A phenylalanine on a strand of the target, a bacterial DUF503 domain-containing protein, lay at the center of the site, with an aspartate and a histidine on a neighboring helix. The binder was a 126-residue nanobody, numbered sequentially along its chain, as was the target. All structures and binding outcomes described here were predicted by computer, not measured.

Target sequence: MRLLVAGIRAELRITGAQSLKEKRHVVKSVISALASRDGIGVSEIDHQNLWQRSTLGVAVVASHPQRLEQLVNEVDALLHSRQALDLLSFEILYLDDDQ

Starting nanobody: QVQLQESGGGLVMTGGSLRLSCAVSGRTKNVHLYAWFRQAPGKEREFVSGMIGFNGRTYSADSVKDRFTISRDKTKNTVYLQMNSLKPEDTAVYYCAAAKIVTYDGISLPSNYDYWGQGTQVTVSS

This is the structural model for those sequences.
Amino acid sequence: MRLLVAGIRAELRITGAQSLKEKRHVVKSVISALASRDGIGVSEIDHQNLWQRSTLGVAVVASHPQRLEQLVNEVDALLHSRQALDLLSFEILYLDDDQ
Amino acid sequence: QVQLQESGGGLVMTGGSLRLSCAVSGRTKNVHLYAWFRQAPGKEREFVSGMIGFNGRTYSADSVKDRFTISRDKTKNTVYLQMNSLKPEDTAVYYCAAAKIVTYDGISLPSNYDYWGQGTQVTVSS
């Protein structure tokens, strides 16, 4: 039984937002969708006051390598599925309990 | 920390095929973006094809998308470029490149790649 954790930094552009209120609605929807999945934690970690940018920090946790990879792929797929945003970049950092 | 070594280049006639290989070694845990670039004499390095290891998405320049296929053997940690229907304008040094950050908005930009091989020459004769 292992503790497997990956951190994800996702850079987003919110397309078409014409106010901070519109941007926050889109971001809250994405966060809610991600957070509804077992093993996923998410927060906006930068660009909170920009209409067309957001940086999401995501933590995924699993006990098996296959499940961890599945969760990473699910985060990537969910972000790609949203018409109101573009996924600009995706950085994955693994935490390993024995390096 | 990450080493890339290309092989498989050579001389081929127009209409022929070659398969390039790129062996990826070293500290590869966080490497997720792989690509091929090429550079003809007197020209800038240009994107050929790229792929993302964890989701399998591939991307190709329009000039090669129906002739060249990028793939990866995860067990051997080797990236391939299958080149079919070769033309003289495909003559170039081909470079393997890799990156930790998957830059969806800049896959074709050489500056977004952290690691580079030394290149392998492909020459397509008439």

Initially, the nanobody's CDR3 paired with the target strand at L88 and F90, CDR2 reached the helix, and CDR1 lay against I92, Y94 and D96.

Round 1 combined V102P and Y104H in CDR3. V102 had made a backbone hydrogen bond to target F90. Y104 had made one to L88, hydrogen-bonded to D76, and rested against H80, L87 and F90. The variant was predicted to bind far worse, with no reliable pose. Proline lacks the amide hydrogen used in strand pairing and histidine is shorter than tyrosine, so either could have been responsible.

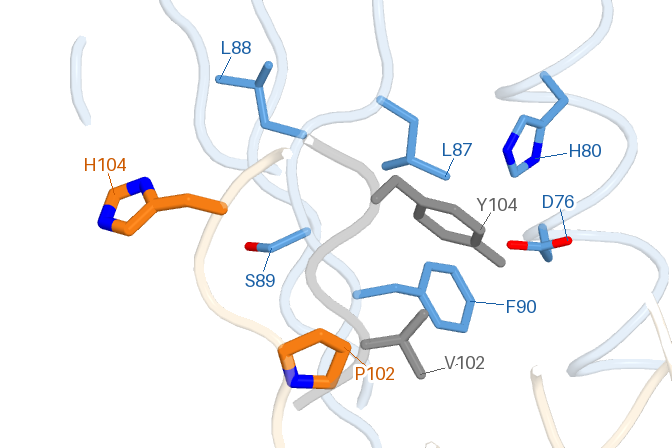
V102P and Y104H, laid onto the earlier pose near target D76, H80 and F90, with old side chains gray, new ones orange and target residues blue. Throughout, dashed lines are the polar contacts of just the one model drawn; only those that persist from model to model count as bonds in the text.

Round 2 tested N55L in CDR2, where asparagine had hydrogen-bonded to target D76. This was expected to reduce affinity sharply, and the binder's placement became uncertain. Leucine probably suited the neighboring carboxylate poorly, having no polar group to offer it.

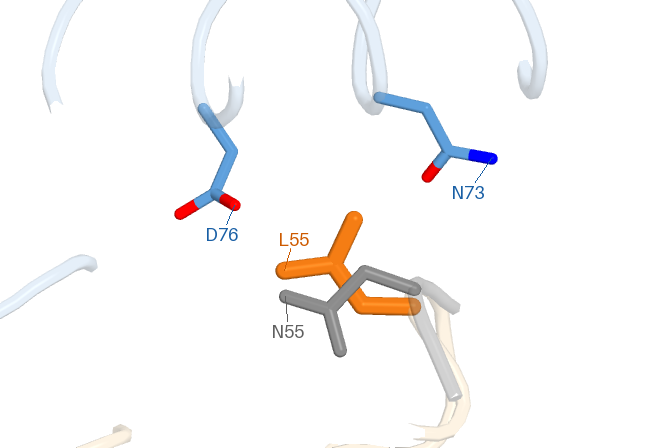
N55L beside target N73 and D76.

Round 3 brought N30A in CDR1 together with T103I and Y104T. N30 had grazed target I92 through Y94, T103 had brushed L88 and S89, and Y104 had bridged strand and helix. The set was computed to be highly unfavorable and gave no dependable pose. Threonine likely could not span the tyrosine's distance, although the mutations were not separated.

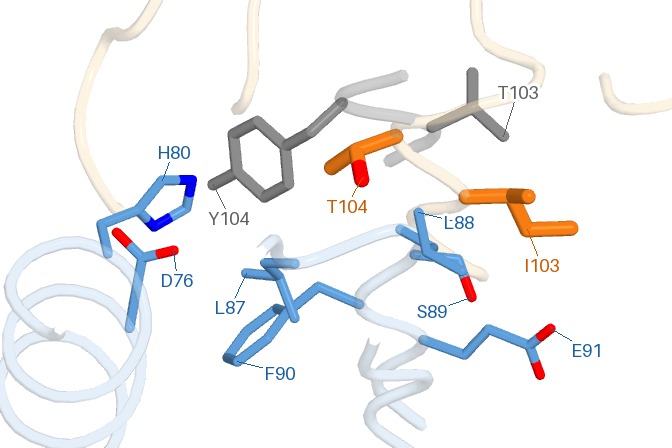
Y104T and T103I near target D76, H80 and L87 through E91.

In round 4, V102T, Y104D and D105P altered the CDR3 residues whose backbones bonded to target F90 and L88. Together they were predicted to impair binding severely, leaving the geometry unresolved. An aspartate facing target D76 could have been repelled, and proline could have disrupted the pairing.

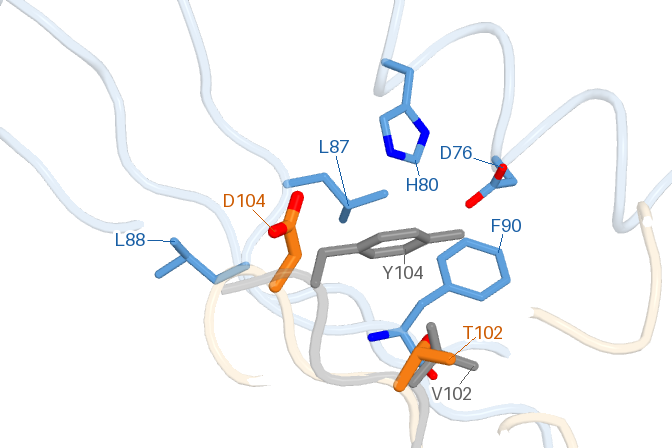
Y104D and V102T, laid onto the earlier pose near target D76, H80 and F90.

Round 5 introduced N30L, K100R and T103Y at positions that had only skimmed the target, around I92, F90 and S89 respectively. This variant was predicted to bind better and became the best design so far. Y103 settled against S89, R100 lightly touched E91, and L30 made no lasting contact. Binder H32 gained a hydrogen bond to the I92 backbone and F54 reached E69 and N73, while the N55 and D105 hydrogen bonds and the contact of binder R57 with H80 disappeared. The larger ring at 103 may have covered the strand better, but no single mutation could be credited.

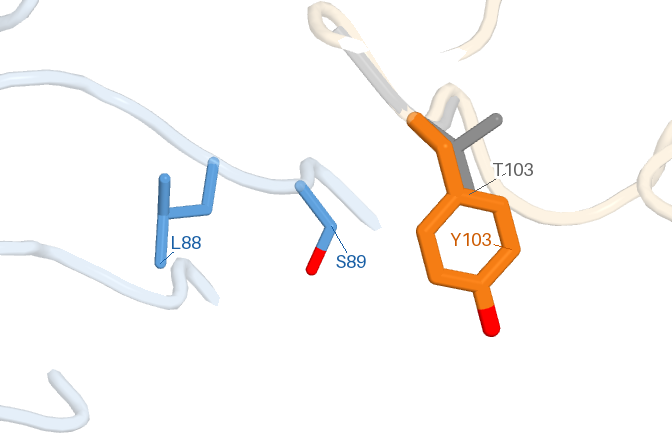
T103Y beside target L88 and S89.

Round 6 added H32D, I101S and Y103F to that design. In CDR1, H32 had contacted target I92 and Y94, while I101 lay on E91 and Y103 on S89. The combination was expected to hurt binding badly, and no trustworthy pose emerged. Smaller polar residues at 32 and 101 plausibly left the strand poorly covered.

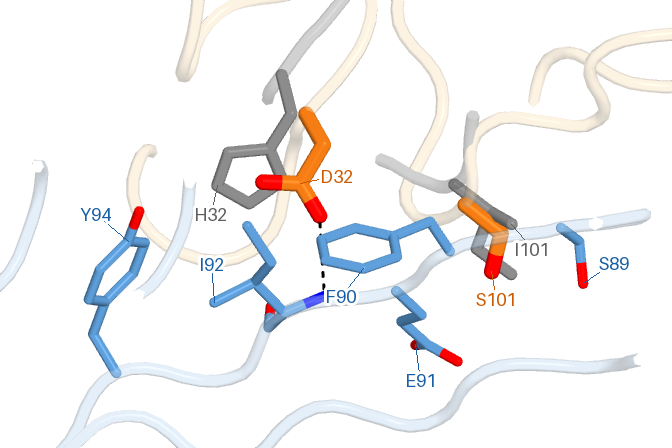
H32D and I101S along target S89 through I92 and Y94.

Round 7 made only I101R, replacing the isoleucine against target E91. Predicted binding was much worse. The arginine formed a salt bridge with E91 and a hydrogen bond to S89, but also approached the like charge of target R9. Binder N55 regained its bond to D76, and F54 lost E69. Repulsion, or loss of a compact branched side chain, may have outweighed the new polar contacts.

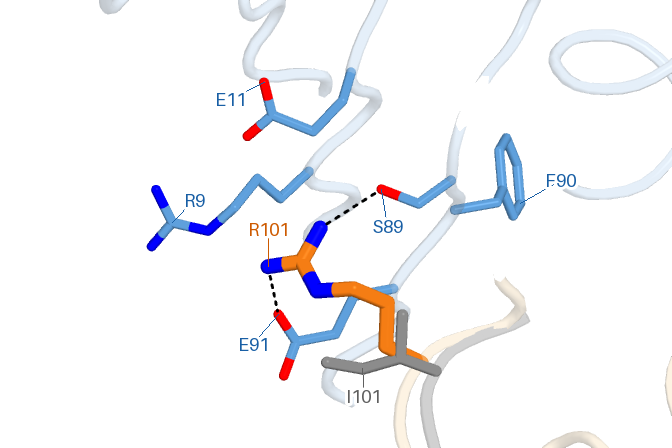
I101R among target R9, E11, S89 and E91.

Round 8 tried Y104N alone, at the tyrosine that reached target D76, H80 and L87. It was computed to be strongly unfavorable, with no credible placement. Like histidine, threonine and aspartate, asparagine presumably could not both fill the space between strand and helix and reach D76.

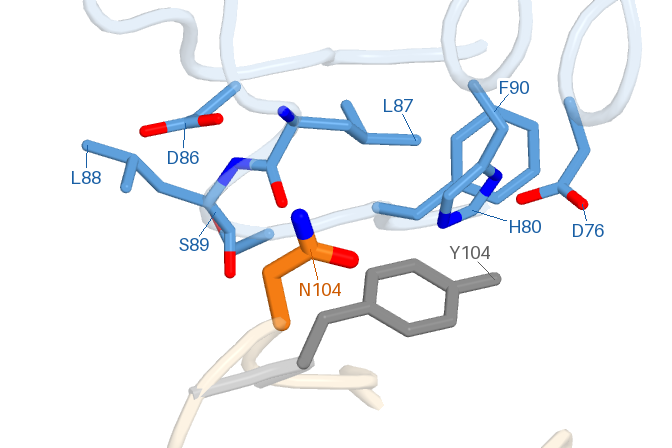
Y104N, laid onto the earlier pose near target D76, H80 and D86 through F90.

Round 9 returned to the binder residue on target E91 with I101M. A large drop in affinity was expected. Methionine still lay on E91, and only the contact of binder F54 with E69 vanished, which hardly explained the result. Like arginine, methionine lacks the beta branch that may have held CDR3 in an extended shape.

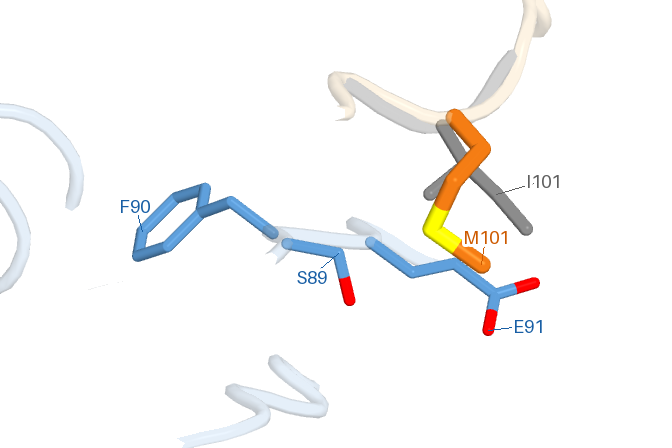
I101M beside target S89, F90 and E91.

Round 10 joined K29Y in CDR1 with I101F and V102L. K29 had by then formed a salt bridge with target D97, while I101 touched E91 and V102 paired with F90. The variant was predicted to bind far worse and could not be placed reliably. Losing the charge or either beta-branched residue might have contributed.

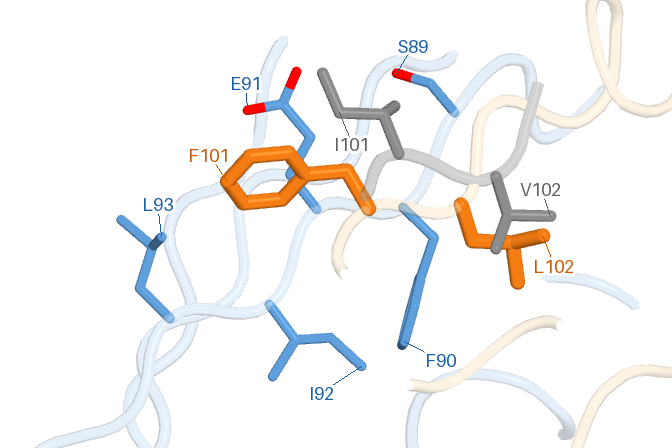
I101F and V102L along target S89 through L93.

Round 11 paired F54M with Y103M. In CDR2, F54 had nestled among target E69, V72, N73, D76, F90 and I92, and Y103 had covered S89. The pair was predicted to impair binding greatly, with no convincing pose. Flexible methionines perhaps fitted less snugly than flat rings, though neither was tested alone.

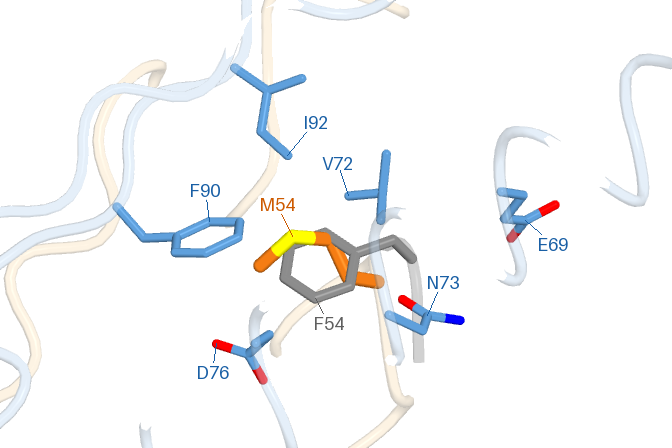
F54M among target E69, V72, N73, D76, F90 and I92.

Round 12 examined D105F, at a CDR3 aspartate that by then only brushed target L88. The mutation was expected to enhance affinity and was carried forward. The ring lay against both D86 and L88, probably burying nonpolar surface while removing a negative charge near D86.

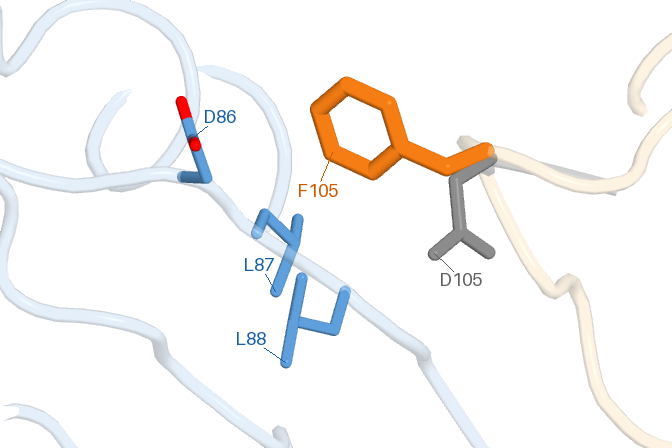
D105F beside target D86, L87 and L88.

Round 13 comprised L30S, H32N and F105D. L30 had lacked a stable partner, H32 had contacted target I92 and Y94, and F105 had covered D86 and L88. These were computed to be very unfavorable. S30 grazed I92, N32 kept the bond to the I92 backbone but lost Y94, and D105 scarcely reached L88. Giving up both rings likely cost useful packing.

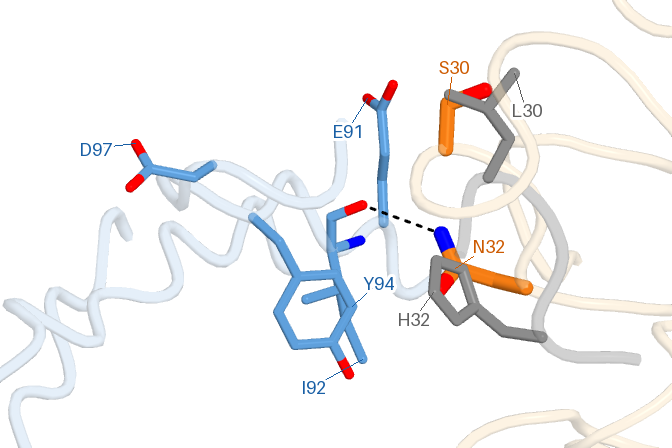
H32N and L30S near target E91, I92, Y94 and D97.

Round 14 combined K29R with I52V in CDR2. K29 had rested against target D97, and I52 had made no persistent contact. The pair was predicted to improve binding and entered the best design so far. R29 lay on Y94 and formed a salt bridge with D96, while V52 still had no steady partner. Binder R57 regained H80, although F54 lost packing against N73 and Y104 against F90. Arginine's flat, charged tip suits an aromatic ring beside an acid, but an indirect effect of valine remained possible.

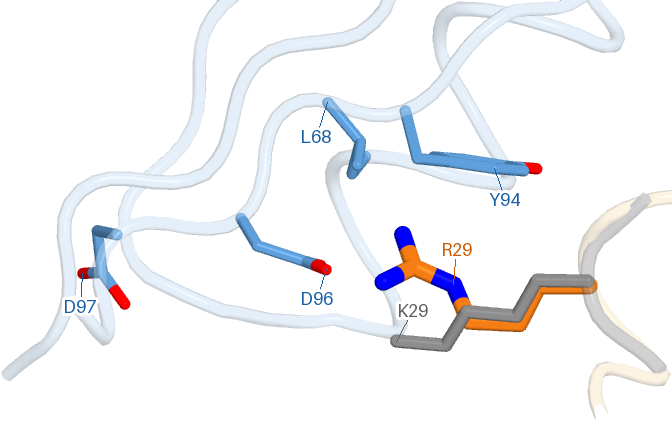
K29R near target Y94, D96 and D97.

Round 15 applied F105G to the ring covering target D86 and L88. This was expected to hurt binding. Glycine made only a glancing contact with L88, suggesting that the ring's own packing mattered beyond removal of the original charge.

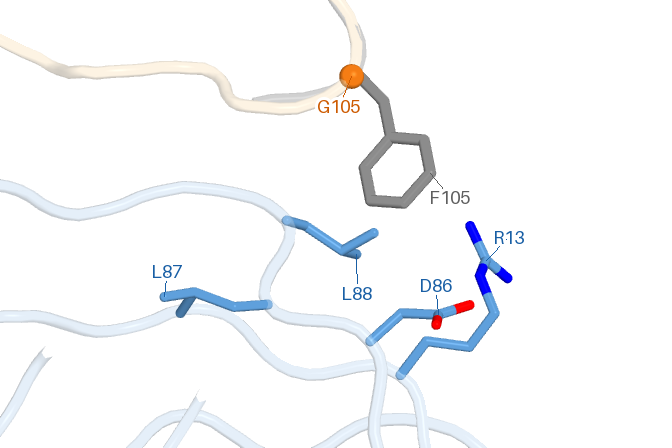
F105G near target R13 and D86 through L88.

Round 16 grouped H32R, I101S and F105D, replacing residues that lay on target I92 and Y94, on E91, and on D86 and L88. Much worse binding was predicted. The pose shifted, with R32 bonding to N73 and forming a salt bridge with D76, and S101 and D105 bonding to the backbone of I92 and L88. Binder F54 lost F90 and I92, and R29 lost Y94. The added polar contacts apparently did not repay the lost packing.

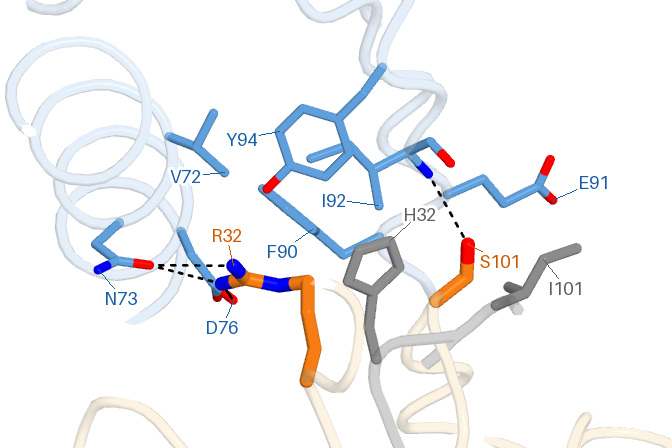
H32R and I101S near target N73, D76 and F90 through I92.

The best design overall came from round 14 and carried K29R, N30L, I52V, K100R, T103Y and D105F. It was predicted to bind far better than the start, with a confidently modelled interface in which binder R100 formed a salt bridge with target E91 and N55 again bonded to D76.

Final nanobody: QVQLQESGGGLVMTGGSLRLSCAVSGRTRLVHLYAWFRQAPGKEREFVSGMVGFNGRTYSADSVKDRFTISRDKTKNTVYLQMNSLKPEDTAVYYCAAARIVYYFGISLPSNYDYWGQGTQVTVSS

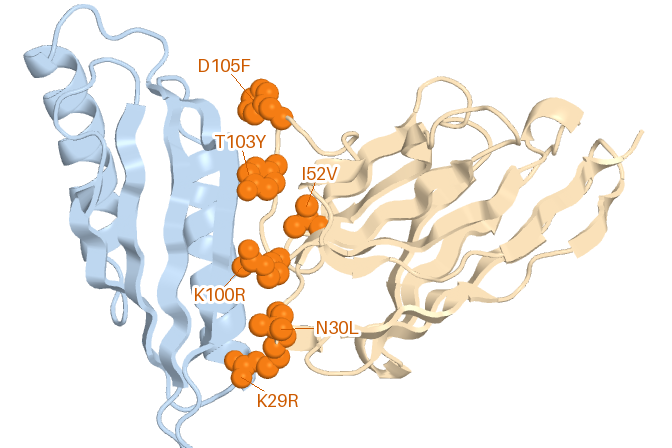
The final complex, with the target pale blue, the binder pale orange and side chains differing from the start shown as orange spheres.

The predictions favored a binder that paired its CDR3 backbone with target L88 and F90 through positions 102 and 104. Single mutations supported isoleucine at 101 against E91, tyrosine at 104 reaching D76 and H80, polar asparagine at 55 beside D76, and phenylalanine at 105 over D86 and L88. Combined mutations pointed less firmly to valine at 102, rings at 32, 54 and 103 along the strand, and arginines at 29 and 100 facing D96 and E91. The predictions disfavored shrinking Y104, placing long unbranched side chains at 101, putting proline in the paired segment, and trading close packing for extra polar bonds.